# Reading substitutions in a nanobody designed against PqqD

The target is PqqD, the peptide chaperone of pyrroloquinoline quinone biosynthesis, from Tistrella: MNGGELPDPSARPRLARGVRLRQDPVRNRIILLAPESVIEANPSALAVLKACTGEVTIAAMAADLAARFGADRALVEADIRRLIADLVRRRLVVLA

The starting nanobody (VHH) is: EVQLVESGGGLVQAGGSLRLSCVASGIIVSENEMAWYRQPPGNERDWVATIYRHLRFPADSVKGRFTVSRDNAKNTLYLQMNSLEPEDTATYYCWDSNNKIWGQGTLVTVSS

In silico complex, binder last:
Amino acid sequence: MNGGELPDPSARPRLARGVRLRQDPVRNRIILLAPESVIEANPSALAVLKACTGEVTIAAMAADLAARFGADRALVEADIRRLIADLVRRRLVVLA
Amino acid sequence: EVQLVESGGGLVQAGGSLRLSCVASGIIVSENEMAWYRQPPGNERDWVATIYRHLRFPADSVKGRFTVSRDNAKNTLYLQMNSLEPEDTATYYCWDSNNKIWGQGTLVTVSS
């Protein structure tokens, strides 16, 4: 996946190998674990990562969020695509 | 100087509703990633909801009951809380993720 191109809305993002979301027992919050590090991610990134199961398309994520909050689906989809592109560049998410 | 001032907290019966406000100065709320957190008595702060651009994400525990929103003209962040439960009792804080600034908090008490 090249990092300069936004992912297709039909893609089904999933966490990269060795990347996990875990409950932090000390802080009672979700943290992102990668093979050799604990990664701090802002709440918007963590929320999108929770949907990165490999079972949901970017388009479906956008449709659901837009419907729930009465937002423009195209704008929501663009925002999600940008967030996913960043996560792919950081090797936290794959689109396969 | 960035300041976030929460208001709208109070005592409410279970099943009731409340709307919290966070008035910001020194930032433009619509340009930043903004969030609500809450701290139950004797516990750590828990994430409640985030708004960024056209994205809104509630925590699972409040999904369907709480809605984060903003009014750009008033530079104000809101949290609409419906179907309140006693476990929602907490001090609620506004958070600016870009500047890493907390508000002073507003207490919400939900009685059974």

Residues are numbered sequentially along each chain, not by an antibody scheme. All structures and outcomes are computed rather than measured, with each effect judged by comparing predicted interfaces.

The site is mostly helical. On one side, binder Glu33 in CDR1 hydrogen-bonds to target Asn42 and Ser44, while binder Trp47 and Thr50 rest against target Pro43. The rest is largely covered by binder CDR2, which meets target Ala47, Phe69, Leu75, Asp79, Ile80 and Leu83. Each candidate is built from and compared with the working design, meaning the best so far.

## Candidate 1: p.Arg56Gly

With p.Arg56Gly in CDR2, predicted affinity is lower than for the starting design. Binder Arg56 lies against target Phe69, and the glycine variant cannot be placed reliably. Glycine has no side chain to cover the ring and may also loosen the loop.

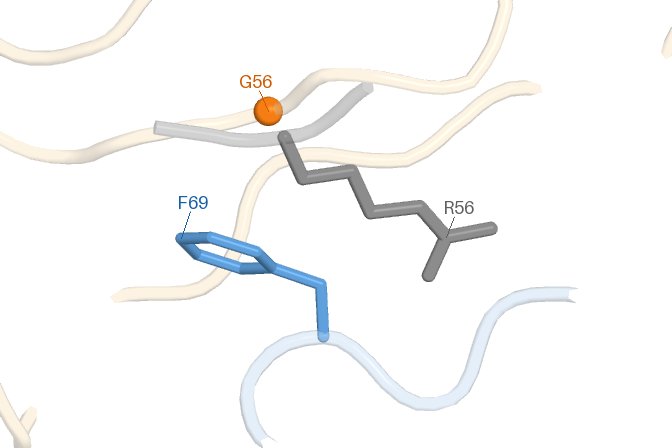
The p.Arg56Gly substitution beside target Phe69, with the old side chain in gray, the new residue in orange and the target in blue. Each close-up shows one of several predicted models, with close polar atoms joined by dashes; the discussion ignores those that don't recur across predictions.

## Candidate 2: p.Arg53Asn/p.Leu55Arg/p.Phe57Tyr

The CDR2 combination p.Arg53Asn/p.Leu55Arg/p.Phe57Tyr ranks worse and is dropped. Beforehand, binder Arg53 contacts target Asp79, binder Leu55 meets target Asp79, Ile80 and Leu83, and binder Phe57 covers target Ser44 and Ala47. No dependable pose emerges afterward. Putting a charge in leucine's largely nonpolar surroundings is a plausible cost, though it is not isolated here.

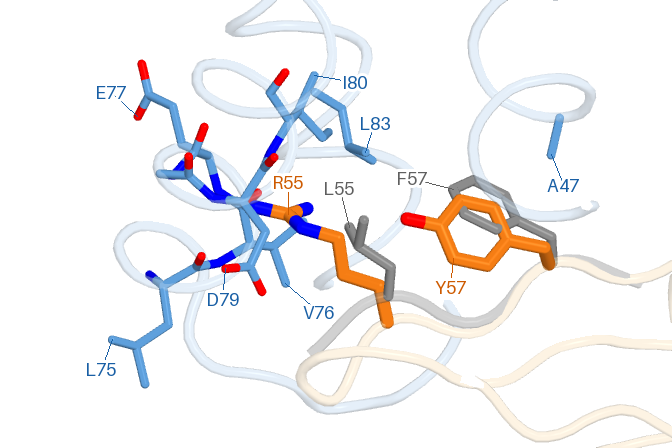
The p.Phe57Tyr and p.Leu55Arg substitutions, laid onto the earlier pose near target Ala47, Asp79, Ile80 and Leu83.

## Candidate 3: p.Glu33Asp

In CDR1, p.Glu33Asp comes out ahead in the prediction and enters the working design. The shorter acid keeps hydrogen bonds to the side chain and backbone of target Ser44 but gives up its bond to target Asn42, which now bonds to binder Ser97. Binder Leu55 also reaches target Val76, while binder Trp47 leaves target Pro43. The benefit may come from this resettling of the interface.

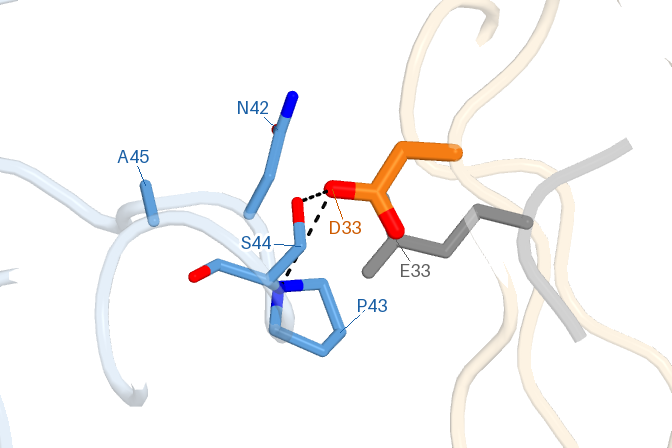
The p.Glu33Asp substitution beside target Asn42, Pro43 and Ser44.

## Candidate 4: p.Asp33Glu/p.Ser97Gly/p.Asn98Asp

Predicted affinity is much higher with p.Asp33Glu/p.Ser97Gly/p.Asn98Asp, and all three substitutions carry forward. The restored binder Glu33 hydrogen-bonds to both target Asn42 and Ser44. In CDR3, Gly97 gives up serine's bond to target Asn42 and only grazes it, while binder position 98 has no persistent contact before or after. Elsewhere, binder Trp47 and Trp95 gain contact with target Pro43, and binder framework Glu44 meets target Arg27.

Since glutamate previously ranked behind aspartate, the CDR3 changes probably matter. Removing the serine side chain may let the surfaces settle closer, but neither CDR3 substitution is tested alone.

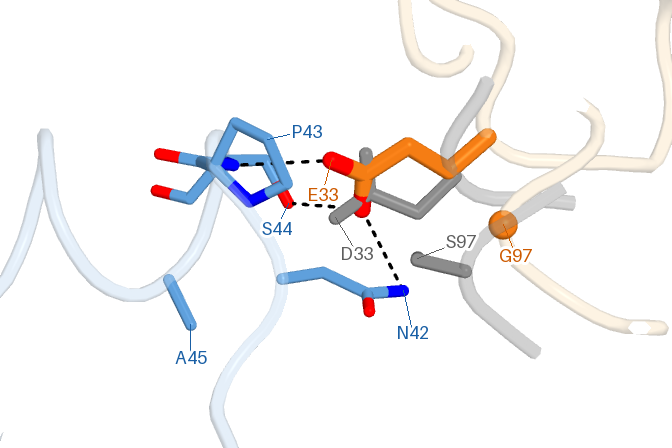
The p.Asp33Glu and p.Ser97Gly substitutions around target Asn42, Pro43 and Ser44.

## Candidate 5: p.Arg53His/p.Leu55Thr/p.Pro58Leu

Changing CDR2 by p.Arg53His/p.Leu55Thr/p.Pro58Leu is computed to be strongly unfavorable, so the working design stands. There, binder Arg53 touches target Asp79, binder Leu55 sits against target Asp79 and Ile80, and binder Pro58 brushes target Phe69. The candidate's placement is uncertain. Small, polar threonine may fill leucine's space poorly, although the other changes could contribute.

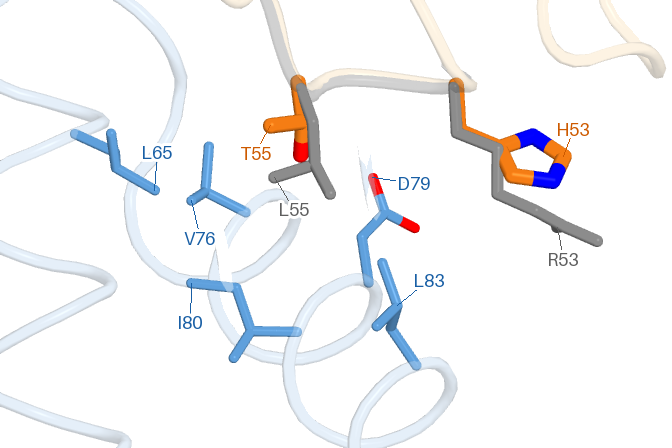
The p.Leu55Thr and p.Arg53His substitutions, overlaid on the earlier pose with target Val76, Asp79 and Ile80.

## Candidate 6: p.Asn32His

The CDR1 substitution p.Asn32His leaves predicted affinity about the same and is not kept. Neither asparagine nor histidine makes a lasting contact with the target, which fits the lack of effect.

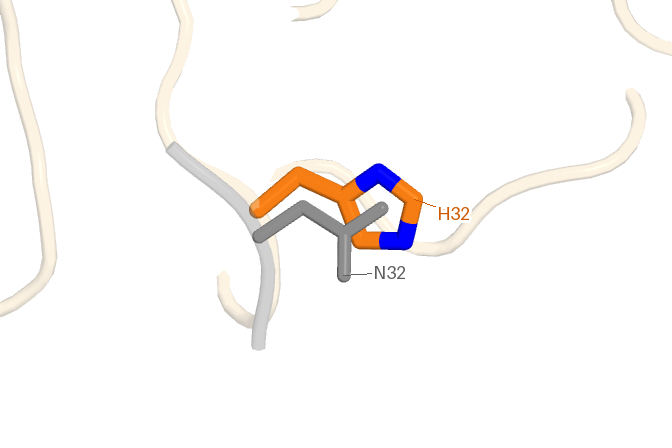
The p.Asn32His substitution, with no target residue close enough to draw.

## Candidate 7: p.Asn32His/p.Arg56Leu/p.Pro58Ala

The candidate with p.Asn32His/p.Arg56Leu/p.Pro58Ala ranks better and becomes the working design. Binder Leu56 takes over arginine's contact with target Phe69, binder Ala58 loses proline's faint touch on that ring, and binder His32 still has no steady partner. The backbone of binder Gly97 gains a hydrogen bond to target Asn42.

Histidine alone makes little difference, which points toward the CDR2 pair. Leucine may suit the aromatic ring by offering nonpolar surface without a charge, or removing proline may let the loop adjust.

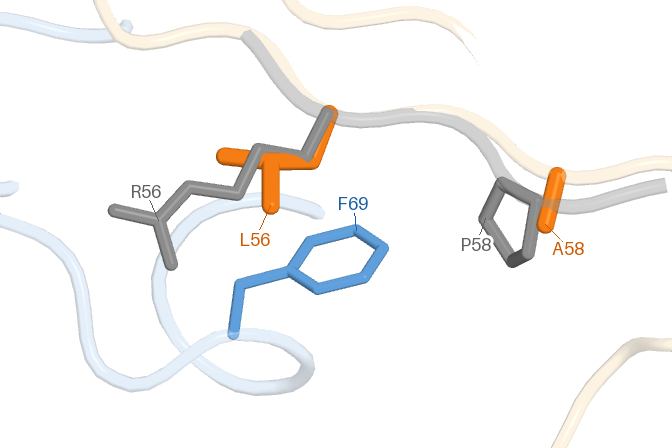
The p.Arg56Leu and p.Pro58Ala substitutions next to target Phe69.

## Candidate 8: p.Thr50Phe

At the start of CDR2, p.Thr50Phe falls far behind in the prediction and is discarded. Binder Thr50 contacts target Pro43, whereas phenylalanine also extends to target Ser44 and Ala47. Binder Tyr52 picks up target Leu83, but binder Phe57 loses target Ser44. The new ring probably competes with Phe57 for space, a reminder that touching more of the target need not improve a design.

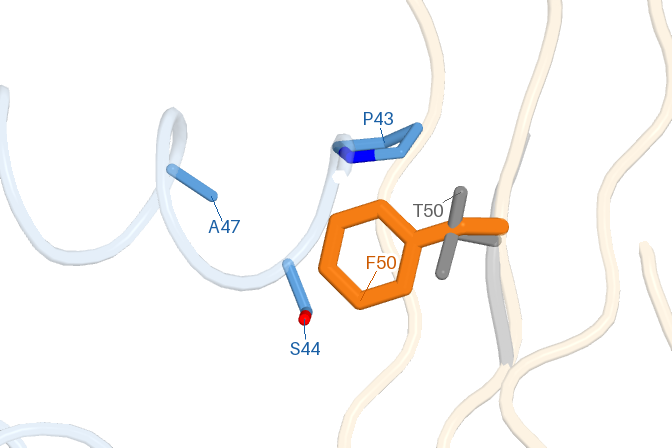
The p.Thr50Phe substitution with target Pro43, Ser44 and Ala47.

## Candidate 9: p.Tyr52Phe/p.His54Tyr/p.Phe57Asp

Predicted affinity is much lower with p.Tyr52Phe/p.His54Tyr/p.Phe57Asp, and these CDR2 changes are set aside. In the working design, binder Tyr52 skims target Ser44 and Asp79. Binder His54 lies on target Leu75 and hydrogen-bonds to target Asp79, while binder Phe57 covers target Ser44, Ala47 and Leu65. The candidate has no trustworthy pose. Losing histidine's bonding geometry or replacing a nonpolar ring with an acid could each be responsible.

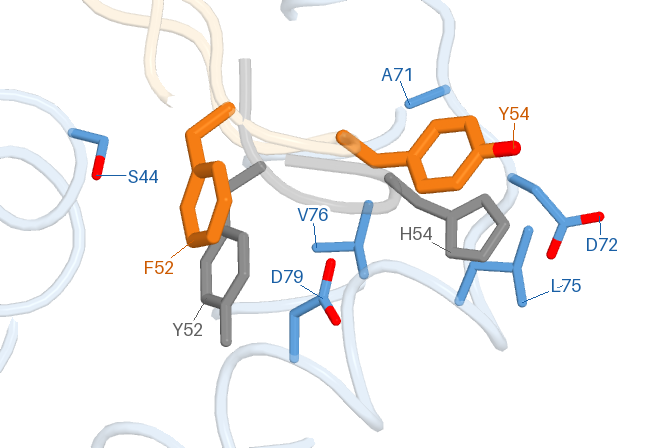
The p.His54Tyr and p.Tyr52Phe substitutions near target Ser44, Leu75 and Asp79.

## Candidate 10: p.Leu55Val

On its own, p.Leu55Val ranks far worse, so leucine stays. Binder Leu55 nestles against target Val76, Asp79 and Ile80, and the valine variant finds no convincing placement. Valine is also hydrophobic but is shorter and branches nearer the backbone, suggesting that reach and shape matter here.

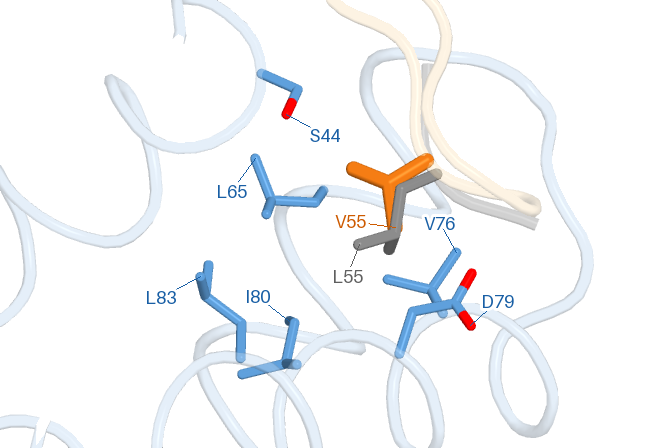
The p.Leu55Val substitution among target Val76, Asp79, Ile80 and Leu83.

## Candidate 11: p.Glu33Tyr

The substitution p.Glu33Tyr is computed to be highly unfavorable and is not adopted. Binder Glu33 hydrogen-bonds to target Asn42 and Ser44, including the serine's backbone. With tyrosine, the complex is too uncertain to read. A bulky phenol probably cannot reproduce the bonds that either acid makes here.

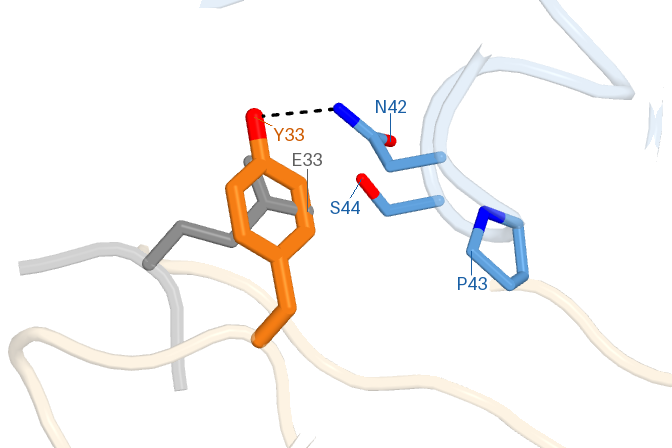
The p.Glu33Tyr substitution beside target Asn42, Pro43 and Ser44.

## Candidate 12: p.Ile28Asp/p.Leu56Arg/p.Gly97Ser

Together, p.Ile28Asp/p.Leu56Arg/p.Gly97Ser come out behind in the prediction, leaving the working design unchanged. Binder position 28 in CDR1 has no stable contact either way, and binder Arg56 still meets target Phe69. Binder Ser97 only brushes target Asn42 and Pro43, without glycine's backbone bond, and binder Trp95 loses contact with both. This fits the idea that glycine lets CDR3 sit closely, without proving it.

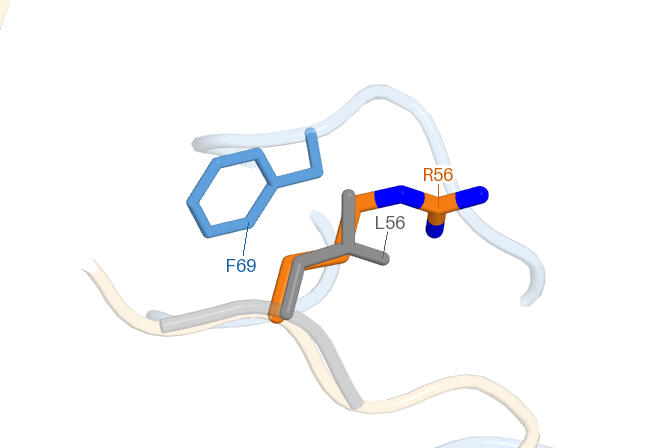
The p.Leu56Arg substitution next to target Phe69.

## Candidate 13: p.Leu55Arg

With p.Leu55Arg alone, predicted affinity is far lower, and the candidate is dropped. Leucine's contacts with target Val76, Asp79 and Ile80 give way to an unresolved pose. Although that aspartate might seem a natural partner for arginine, its nonpolar neighbors probably accommodate a long, charged side chain poorly.

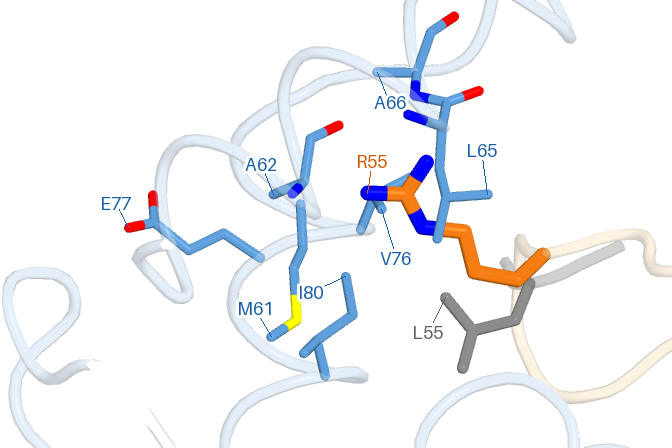
The p.Leu55Arg substitution, laid onto the earlier pose among target Leu65, Val76 and Ile80.

## Candidate 14: p.Arg53Lys

In CDR2, p.Arg53Lys ranks about level with the working design, which keeps arginine. Both side chains lie against target Asp79 and place a positive charge near target Arg82. The swap seems to preserve both the contact and any repulsion.

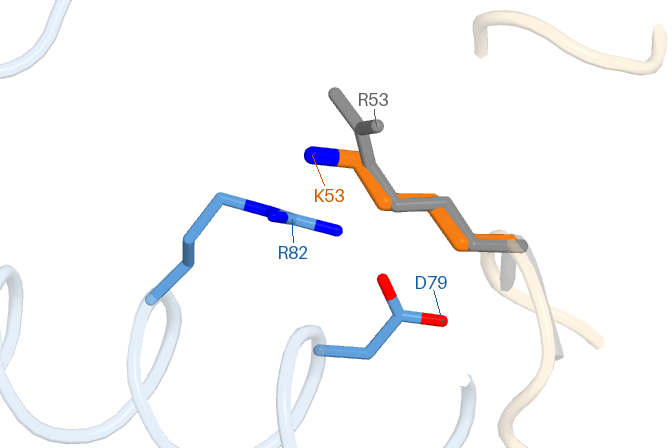
The p.Arg53Lys substitution with target Asp79 and Arg82.

## Candidate 15: p.Glu33Asp/p.Tyr52Phe/p.His54Arg

The prediction puts p.Glu33Asp/p.Tyr52Phe/p.His54Arg far behind, and none is retained. The substitutions affect binder Glu33, bonded to target Asn42 and Ser44, the lightly engaged binder Tyr52, and binder His54, bonded to target Asp79. No reliable pose shows what replaces those contacts. Aspartate is favorable in an earlier background, so losing histidine is a reasonable suspect, but p.Tyr52Phe accompanies both histidine replacements and cannot be cleared.

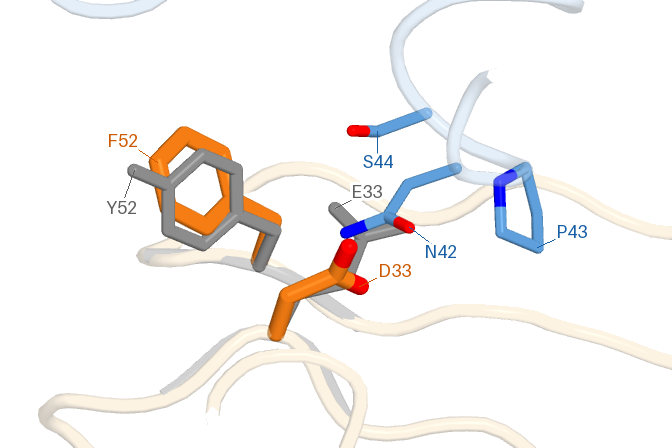
The p.Glu33Asp and p.Tyr52Phe substitutions, overlaid on the earlier pose near target Asn42, Pro43 and Ser44.

## Candidate 16: p.Arg53Leu/p.Leu55Ile/p.Gly97Ile

The set p.Arg53Leu/p.Leu55Ile/p.Gly97Ile ranks much worse and is not kept. It replaces binder Arg53 and Leu55 along the target helix bearing Asp79, and adds bulk where binder Gly97 bonds to target Asn42. The candidate cannot be positioned with confidence, so contacts do not identify the cause. Isoleucine's branching could be awkward at either position.

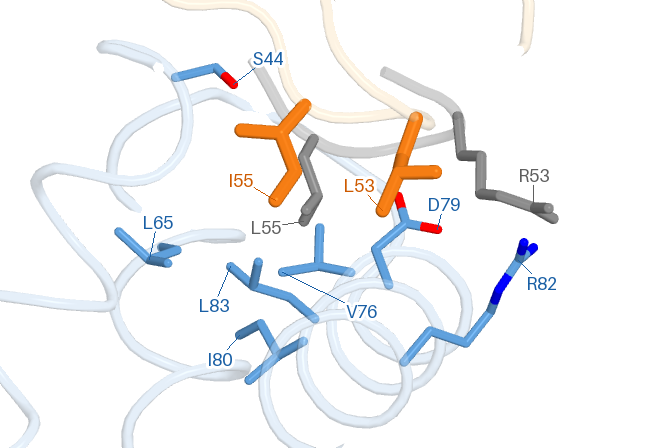
The p.Leu55Ile and p.Arg53Leu substitutions near target Val76, Asp79, Ile80 and Arg82.

## The resulting design

The best design overall is candidate 7: EVQLVESGGGLVQAGGSLRLSCVASGIIVSEHEMAWYRQPPGNERDWVATIYRHLLFAADSVKGRFTVSRDNAKNTLYLQMNSLEPEDTATYYCWDGDNKIWGQGTLVTVSS

It differs from the start by p.Asn32His/p.Arg56Leu/p.Pro58Ala/p.Ser97Gly/p.Asn98Asp. Its predicted affinity is much higher than the starting nanobody's, although the modelled interface is only moderately confident.

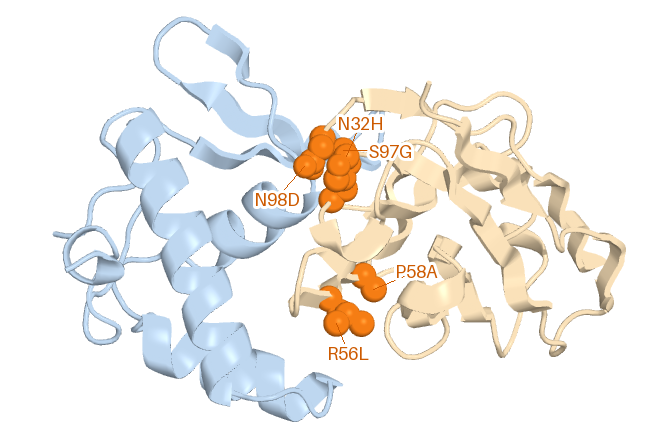
The whole final complex, with the target in pale blue, the binder in pale orange and side chains that differ from the start as orange spheres.

## What PqqD wants from a binder

Around target Asn42, Pro43 and Ser44, the predictions favor hydrogen bonding and an uncrowded fit. That means an acid at binder position 33, with glutamate in the best combination, and modestly sized threonine at 50. Binder Gly97, never tested alone, offers a backbone bond, while binder Trp47 and Trp95 rest on the target proline. Binder Glu44 adds a modelled salt bridge to target Arg27.

Across CDR2, the clearest preference is for leucine at 55, against target Val76, Asp79 and Ile80. Evidence from combined substitutions also supports binder His54 bonding to target Asp79, binder Leu56 against target Phe69, and binder Phe57 over target Ser44, Ala47 and Leu65. Binder position 53 accepts arginine or lysine about equally.

The predictions argue against aromatic bulk at binder positions 33 and 50, glycine at 56, and a shorter or charged side chain at 55.